The target is the DNA mismatch repair protein MutT from Microbacteriaceae, possibly one domain of it; the binder is a 78-residue minibinder.

Target sequence: MTESFRATSRVLLFDESDRVLLFLQYGKSHDVPPRWITPGGGVDPGEDHDDAAIRELVEETGLRVPRVPNPFHSHDFEADQRWHEYLTGHSEWYALRVARFEPVADGWTDEEKVDIVRHHWWDIDELATTDDIVEPENLVALIRQGRTTL

Starting binder sequence: PEFRFNFADPDADPEFRERLEEYFEALLELAEEQDSDMTEQEIYNYVYTYVYYYYNDEDREESREEFIELFRELLEEE

A model of the two together, with the target as the first chain:
């Protein structure tokens, strides 16, 4: 896929202690190290961004929510080719307060079953100092911005 | 069943906790009546997000009725 665009929704799930749920997940190739990324993914035909956020939460974590709040942030981006075959995109970012839970894999796609290494509820300050790879590079800034909306 | 909740949060709003417990009990009862596969944790999180974002304490009876109907519709789709 060349010269491609993808609309995505990304969801920051904050538990009661302000830890945030991330997945350590491979991108397009297992030859490149995995990175920490939020729940979320592409907007399917016939969906808006809210629909995609709700669907991805169920699929990737098992979390069912009646609705999502308005996104707190949106932007256009050039996709990092380490992890993506598409070239550009648009993301809408959501922040939700949840009761702490352990995500379930029941709804994972075949690709997710092999690409998702593990999950972690990150302390934000620890995430800011980790040597682990995160996507996007400004993830901690987005997390802190989302936290202000709760 | 054992599940994890942070009930001892000192910053928790007592009104939020009261609504959360009230609605959780109501939805848990409805899920049991309908023989739902949803776990208690799934129901708790559903209630948590509704109360946190969408609870309207100006019209508690109507808000409760609306929420229960949303959940009943969810169960029928399952």
């Amino acid at each position: 896929m060349t010269e491609s665009f993808r609309a995505t929704s990304r969801v920051l799930l904050f538990d009661e202690s302000d830890r945030v749920l991330l997945f350590l997940q491979y991108g397009k190739s297992h030859d490149v190290p995995p990175r920490w990324i939020t729940p979320g993914g592409g907007v399917d035909p016939g969906e808006d961004h809210d629909d995609a956020a709700i669907r991805e939460l169920v699929e990737e974590t098992g979390l069912r929510v009646p609705r999502v709040p308005n996104p707190f942030h949106s932007h256009d981006f050039e996709a990092d080719q380490r992890w993506h075959e598409y070239l550009t995109g648009h993301s809408e970012w959501y922040a939700l307060r949840v009761a702490r839970f352990e995500p379930v894999a029941d709804g994972w796609t075949d690709e997710e079953k092999v690409d998702i290494v593990r999950h972690h509820w990150w302390d934000i300050d620890e995430l800011a100092t980790t040597d682990d790879i995160v996507e996007p590079e400004n993830l901690v800034a987005l997390i802190r911005q989302g936290r202000t909306t709760l | 069943p054992e599940f994890r909740f942070n009930f001892a949060d000192p910053d928790a709003d007592p009104e939020f906790r009261e609504r959360l417990e009230e609605y959780f009990e109501a939805l848990l009862e409805l899920a049991e009546e309908q023989d739902s596969d949803m776990t208690e944790q799934e129901i708790y999180n559903y209630v948590y997000t509704y109360v946190y974002y969408y609870y309207n304490d100006e019209d508690r009876e109507e808000s409760r009725e609306e929420f229960i109907e949303l959940f009943r519709e969810l169960l029928e789709e399952e």

Every structure here is a computed model, and each "stronger" or "weaker" below comes from predicted interface quality; no affinity was measured.

The first candidate carried three swaps, N6Y/Q41F/Y46W. Affinity of the binder for the target was predicted to decrease with them, relative to the starting design. Binder Asn6, in a loop, had no lasting target contact; Gln41, on helix 2, lightly touched target Arg100 and Phe101; Tyr46, also on helix 2, lay against target Arg64, Val65 and Pro66. With the swaps, the model gave no placement it could trust. The three came together, so the loss can't be assigned to any one of them. None was kept.

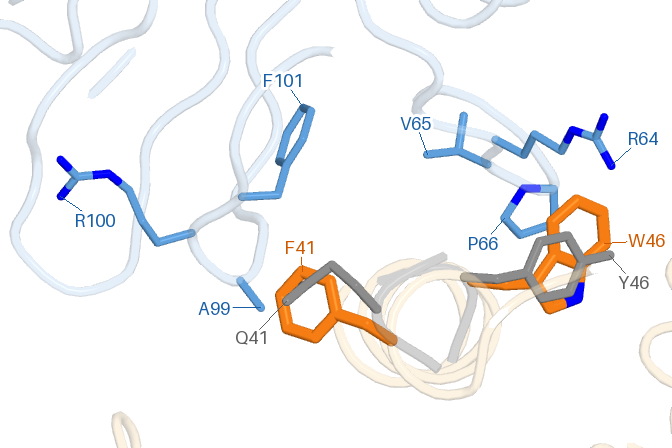
Y46W and Q41F in close-up, old side chains gray and new ones orange, with target Arg64, Val65, Pro66, Ala99, Arg100 and Phe101 in blue. These views use one predicted model apiece and draw its polar contacts as dashes; a bond that most other predictions lack is treated as absent in the text.

The next candidate had one swap, E42Q, on helix 2. There was reason to expect much stronger binding to the target than in the starting design. Glu42 had only grazed target Gly62, whereas Gln42 made a hydrogen bond to the backbone of Gly62. Binder Leu70, on helix 3, also came to rest on target Pro66. A likely reason is that the neutral amide can hydrogen-bond here without bringing a negative charge. E42Q was carried forward, making this the best design so far.

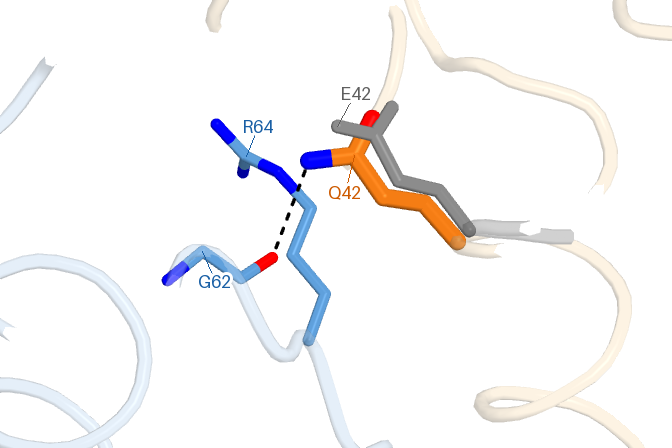
E42Q beside target Gly62 and Arg64.

M38E came next, in the loop before helix 2. The binder with this swap should bind the target far less avidly than the best design so far, by prediction. Met38 had lain against target Arg64; with Glu38 the model found no reliable placement. Opposite charges might have been expected to help, so the contacts don't settle the matter. Perhaps attraction to Arg64 could not replace what the long, nonpolar Met provided. Met38 stayed.

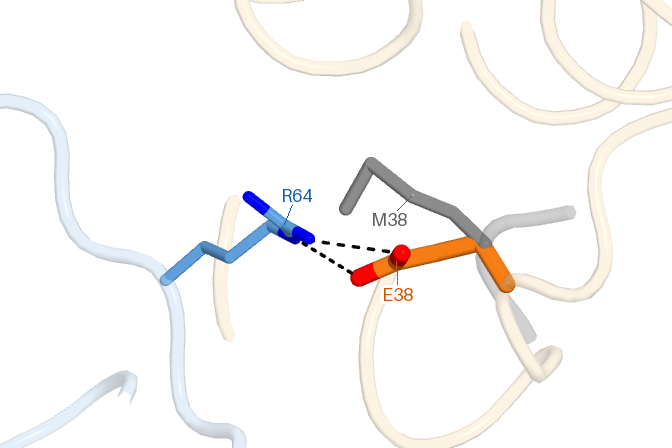
M38E, shown with target Arg64.

The following candidate tested F7L, in a loop near the binder's start. Taken on its own, the swap appeared to be binding-neutral in the predictions. Phe7 brushed target Leu150, and Leu7 did the same. Binder Arg60 no longer sat close to target Arg67, a pairing of like charges, but that brought no visible gain. Both side chains are nonpolar and the contact was slight, which probably explains the small effect. Phe7 was retained.

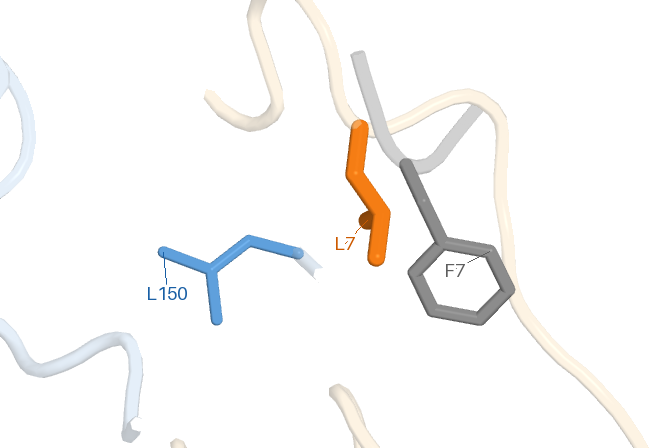
F7L and its neighbor on the target, Leu150.

Then came Y53S, on helix 2. If you make this swap in this binder, predicted binding to the target stays about where it was. That is notable, because Tyr53 had touched target Pro69, Leu96 and Leu150 and hydrogen-bonded to the backbone of Ala95 and Arg97, while Ser53 held no lasting contact. Binder Tyr52 did pick up Leu150. The inference is that Tyr53's many contacts were worth little overall, or were partly made up for nearby. Tyr53 remained for the time being.

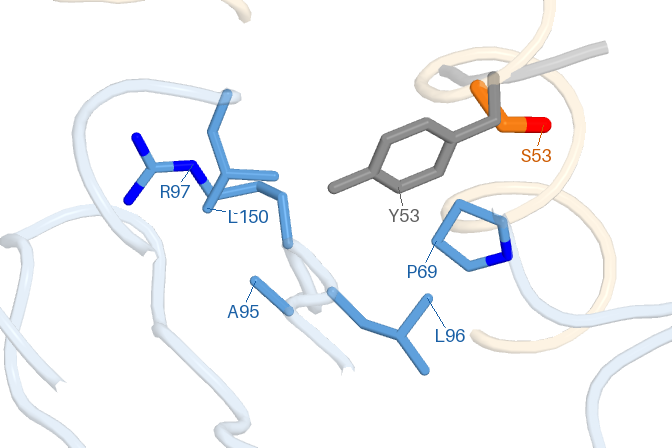
Y53S, with target Pro69, Ala95, Leu96, Arg97 and Leu150.

Y46Q returned to helix 2, this time as a single swap. Predicted affinity for the target decreased greatly against the best design so far. Tyr46 covered target Arg64, Val65 and Pro66; Gln46 left the model without a dependable placement. Gln is polar and has no ring, so it probably covers this partly nonpolar patch poorly. Tyr46 was kept.

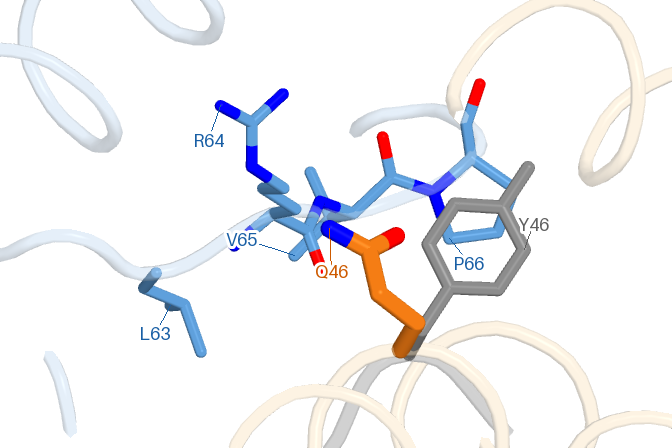
Y46Q laid onto the earlier design's pose, with target Leu63, Arg64, Val65 and Pro66.

Q42R revisited the position already changed once. There was reason to expect much weaker binding to the target from this candidate. Gln42's hydrogen bond to the backbone of target Gly62 had no counterpart that could be read, since the modelled placement was unreliable. The likely problem is the longer, positively charged side chain where a neutral amide had served. Gln42 stayed.

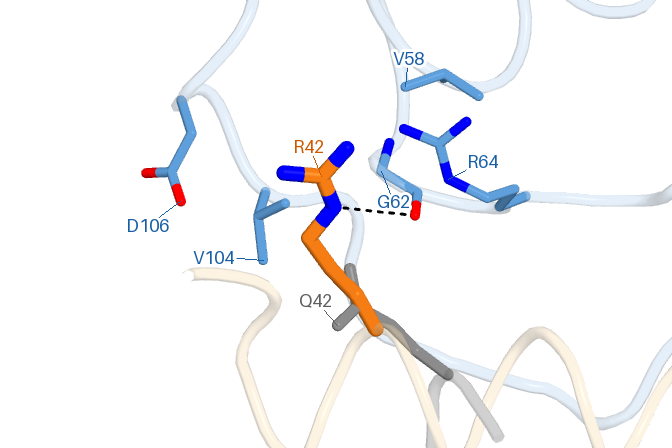
Q42R, drawn with target Val58, Gly62, Arg64, Val104 and Asp106.

N45D was tried next, one helix 2 residue before Tyr46. The binder with Asp45 should bind the target far less avidly than the best design so far, according to the model. Asn45 touched target Leu63 and Ala99 and hydrogen-bonded to the backbone of Ala99; no trustworthy arrangement remained with Asp45. The two side chains are nearly the same size, so the new negative charge and the lost amide are the probable cause. Asn45 was retained.

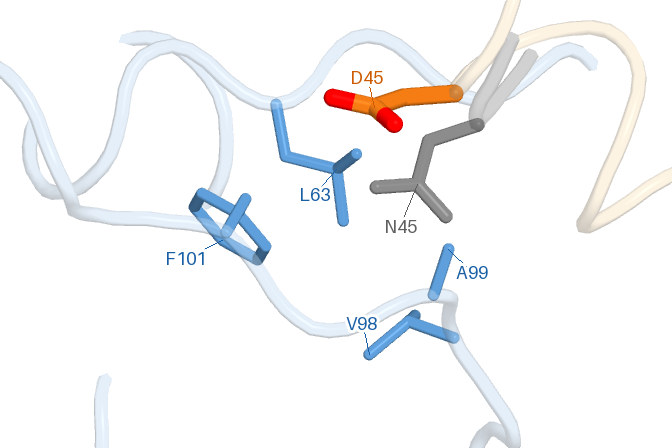
N45D near target Leu63, Val98, Ala99 and Phe101.

M38D placed a shorter acid in the loop. Taken on its own, it appeared to disfavor binding strongly in the predictions. Yet Asp38 formed a salt bridge with target Arg64, and binder Glu78 formed another with the same residue. Binder Phe67, meanwhile, lost its contact with target Pro66. The contacts alone would not foretell so large a drop; it seems that added charge pairing did not compensate for losing Met38. The swap was dropped.

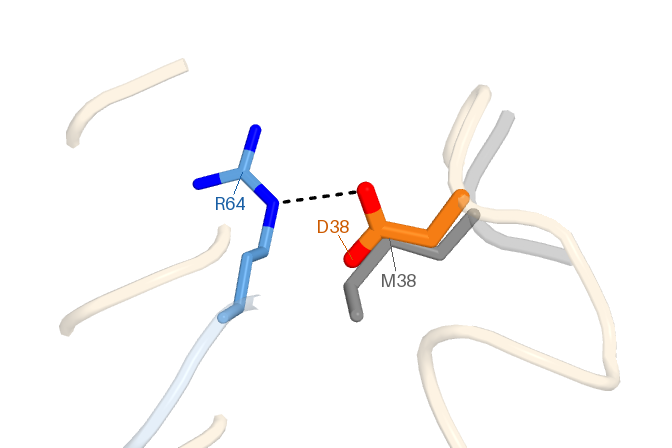
M38D and target Arg64.

Y48W exchanged one aromatic residue for another on helix 2. If you make this swap, predicted binding to the target goes down sharply. Tyr48 lay against target Arg97 and Val98; Trp48 kept both and added Ala99. Around it, though, binder Asn45 lost its contact with Ala99 and Tyr53 lost Pro69. Binder Arg60 also moved away from the like charge of target Arg67. Trp is bulkier, and may have gained its own contact at its neighbors' expense. Tyr48 remained.

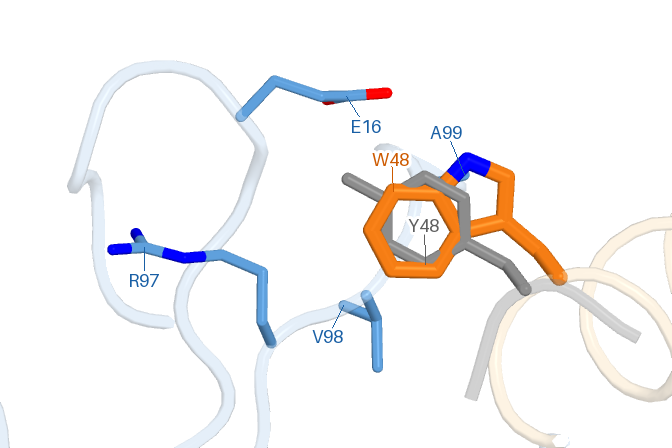
Y48W against target Glu16, Arg97, Val98 and Ala99.

Q42F put an aromatic ring at position 42. The affinity of this candidate for the target was predicted to decrease, plainly though not drastically. Phe42 lay against target Gly62, Leu63, Phe101 and Val104, and binder Gln41 gained a hydrogen bond to the backbone of Glu102. Lost were Gln42's hydrogen bond to the backbone of Gly62 and binder Leu70's contact with Pro66. More nonpolar contact apparently did not repay those losses. Gln42 was kept.

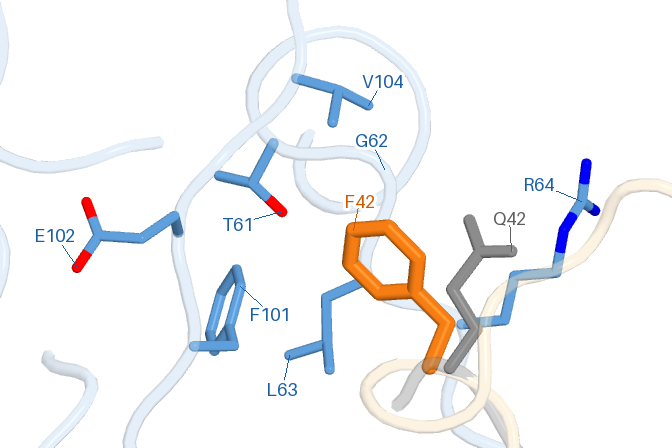
Q42F with target Thr61, Gly62, Leu63, Arg64, Phe101, Glu102 and Val104.

Y46V tested a small nonpolar side chain on helix 2. There was reason to expect much weaker binding to the target than with Tyr46. Val46 still met target Arg64 but no longer reached Val65 or Pro66, and binder Tyr50 also lost Pro66. Val is nonpolar, so polarity was not the difficulty; it is probably too small to cover what Tyr46 covered. The best design so far was unchanged.

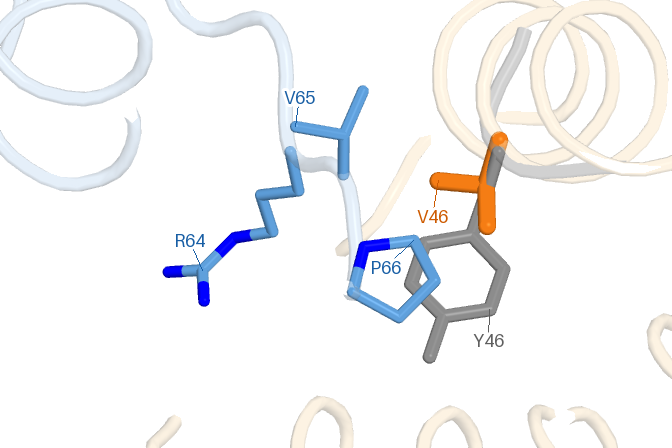
Y46V at target Arg64, Val65 and Pro66.

N45Q lengthened the side chain at position 45 while keeping its amide. The binder with Gln45 should bind the target less avidly than the best design so far, by a plain margin in the predictions. Gln45 kept the contacts with target Leu63 and Ala99 and the hydrogen bond to Ala99's backbone. Nearby, binder Gln41 lost Phe101 and Tyr53 lost Pro69, while Arg60 no longer crowded target Arg67. The extra length may have disturbed those neighbors. Asn45 stayed.

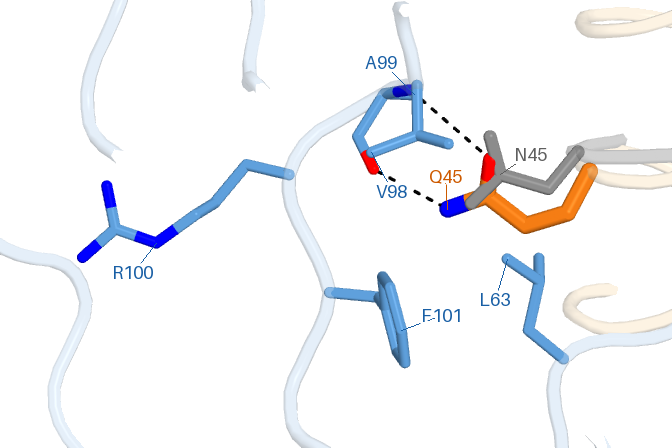
N45Q among target Leu63, Val98, Ala99, Arg100 and Phe101.

L74M moved to helix 3. Taken on its own, it appeared to be binding-neutral in the model. Leu74 lay against target Arg64, and so did Met74, with no other change of note. Two nonpolar side chains of similar size seem interchangeable here. Leu74 was left in place.

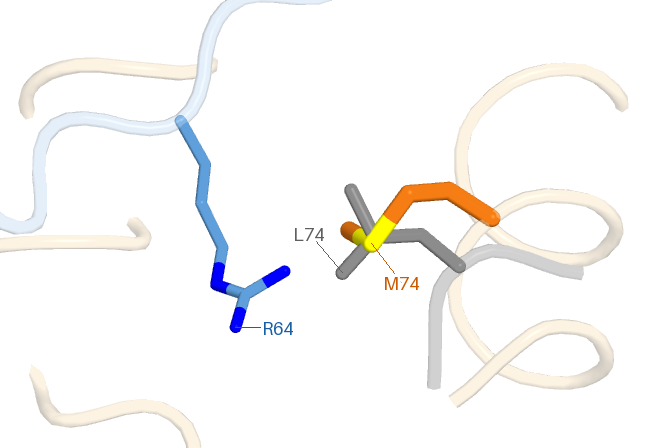
L74M next to target Arg64.

The next candidate combined Y23F/Y53N/Y54F. If you make these swaps together, predicted binding to the target goes up, by a plain margin over the best design so far. Residue 23, on helix 1, touched no target residue before or after. On helix 2, Asn53 gave up target Pro69 and Leu150 but still met Leu96, newly touched Arg97, and kept a hydrogen bond to Arg97's backbone. Tyr54 had met only Arg67; Phe54 met Arg67, Val68, Pro69 and Leu96. Binder Tyr48 gained Glu16, and binder Glu66 gained a salt bridge with Arg67. Against that, Gln41 lost Phe101, Gln42 lost its hydrogen bond to Gly62, and Asn45 lost Leu63. The wider nonpolar contact of Phe54 may have helped, but this candidate cannot divide the credit. All three swaps were carried forward with E42Q.

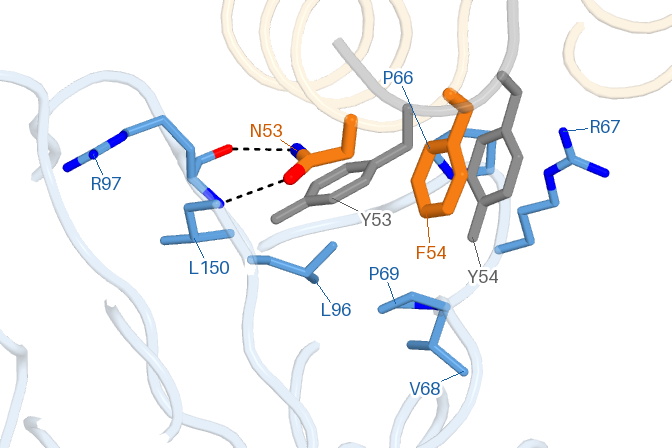
Y53N and Y54F with target Pro66, Arg67, Val68, Pro69, Leu96, Arg97 and Leu150.

T49M enlarged a helix 2 side chain in this new background. Predicted affinity for the target decreased greatly. Thr49 touched target Val65; Met49 did too, and added Val98. Binder Tyr46, however, lost its contact with Val65. The longer Met probably crowds a spot where the small Thr leaves room for Tyr46. Thr49 was retained.

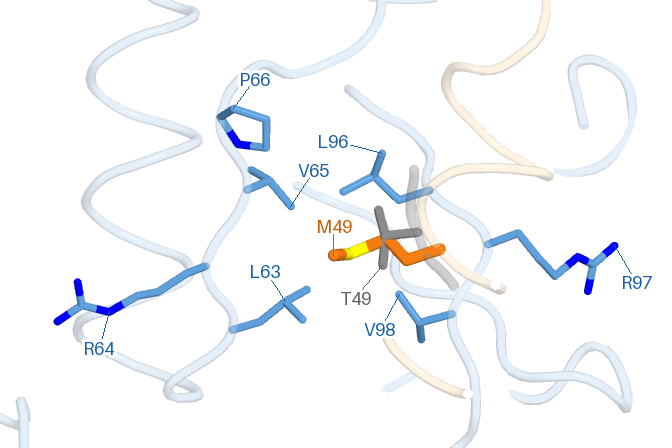
T49M near target Leu63, Arg64, Val65, Pro66, Leu96, Arg97 and Val98.

F71V changed a helix 3 residue away from the target. There was reason to expect stronger binding to the target than in the best design so far, again by a plain margin. Neither Phe71 nor Val71 held a target contact. The one gain at the interface was a salt bridge between binder Glu78 and target Arg64. The smaller side chain may act indirectly, through the binder's own packing, but the contacts do not show how. F71V was carried forward.

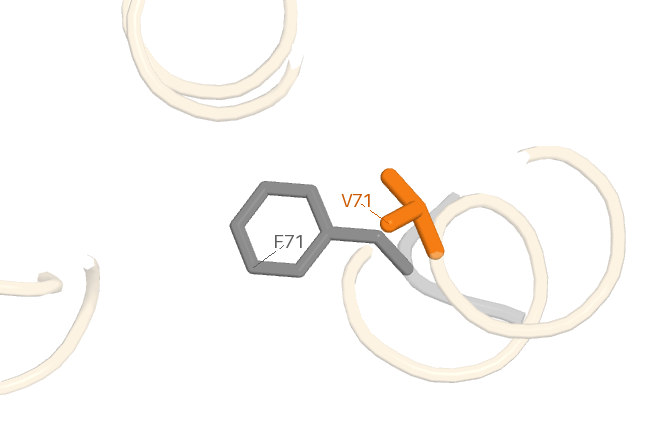
F71V on helix 3, where no target residue is close enough to be drawn.

M38I kept the loop position nonpolar but changed its shape. The binder with Ile38 should bind the target far less avidly than the best design so far, the model indicated. Met38 now only skimmed target Arg64, and Ile38 did not hold it at all. Binder Tyr46 lost Val65 and Pro66, and Thr49 lost Val65. Phe54 gained Pro66, and binder Glu77 a salt bridge with Arg64, without making up the difference. Ile is shorter and branched, so it may not substitute for Met's reach. Met38 stayed.

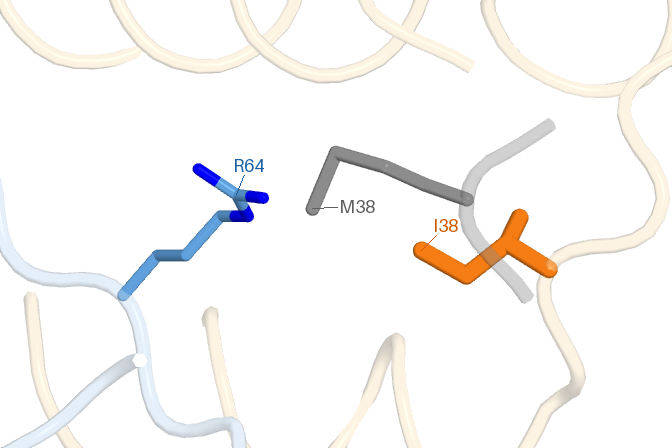
M38I and target Arg64.

F23Y restored the starting residue on helix 1. Taken on its own, this swap appeared to disfavor binding strongly in the predictions. Neither ring touched the target, yet the modelled binder settled in a different pose. The swap adds only a hydroxyl group, so the effect must be indirect, perhaps through a poorer fit of that polar group within the binder. The contacts do not show the route. Phe23 was kept.

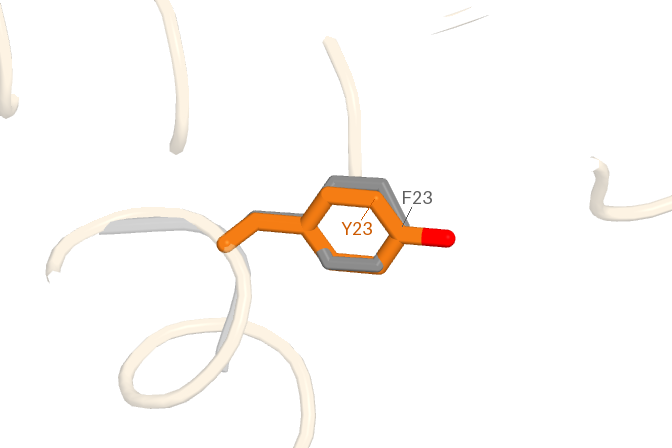
F23Y, with the old binder laid onto the new pose and no target residue close enough to be drawn.

The overall best design is therefore the one carrying E42Q, Y23F/Y53N/Y54F and F71V, predicted to bind far better than the starting design.

Final binder sequence: PEFRFNFADPDADPEFRERLEEFFEALLELAEEQDSDMTEQQIYNYVYTYVYNFYNDEDREESREEFIELVRELLEEE

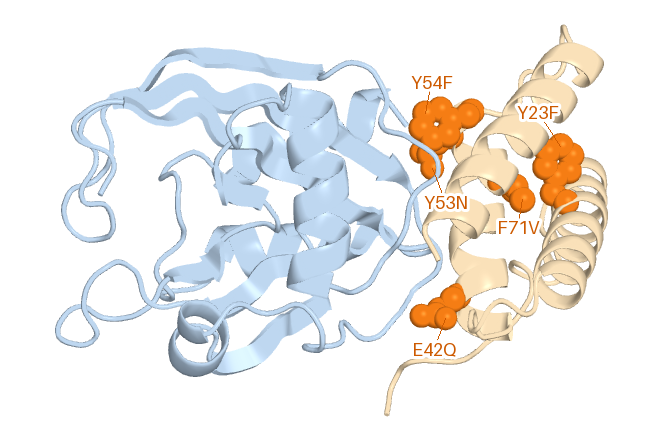
The whole final complex, target pale blue and binder pale orange, with the side chains that differ from the start as orange spheres.

What the predictions favor for this target is a helix that lays aromatic side chains across a mostly nonpolar surface edged with arginines. Tyr46 carries much of it, over target Arg64, Val65 and Pro66: Gln and Val both cost a great deal there, and Trp was tried only in company. Tyr48, over Glu16, Arg97, Val98 and Ala99, is favored over the bulkier Trp. Between them, position 49 wants to stay small, as Thr. Position 45 favors Asn, with neither added charge nor added length.

Position 42 favors a neutral amide over Glu, Arg or Phe, though its hydrogen bond to Gly62 is absent from the final model and so cannot be the whole explanation. Position 38 favors Met: Glu, Asp and Ile all fell far behind, even where a salt bridge to Arg64 formed. Acids fit better at the rim, where Glu66 pairs with Arg67 and Glu78 with Arg64, than in place of Met38. Leu74 tolerates Met.

Position 53 looks permissive, since Ser was neutral and Asn belonged to an improved set. Phe54 has broad nonpolar contact, but its separate worth was never isolated. Away from the target, Phe23 is clearly favored over Tyr in the later background, and Val71 over Phe. Residues that never touch the target can still matter, and an extra contact is a poor bargain if it unsettles its neighbors.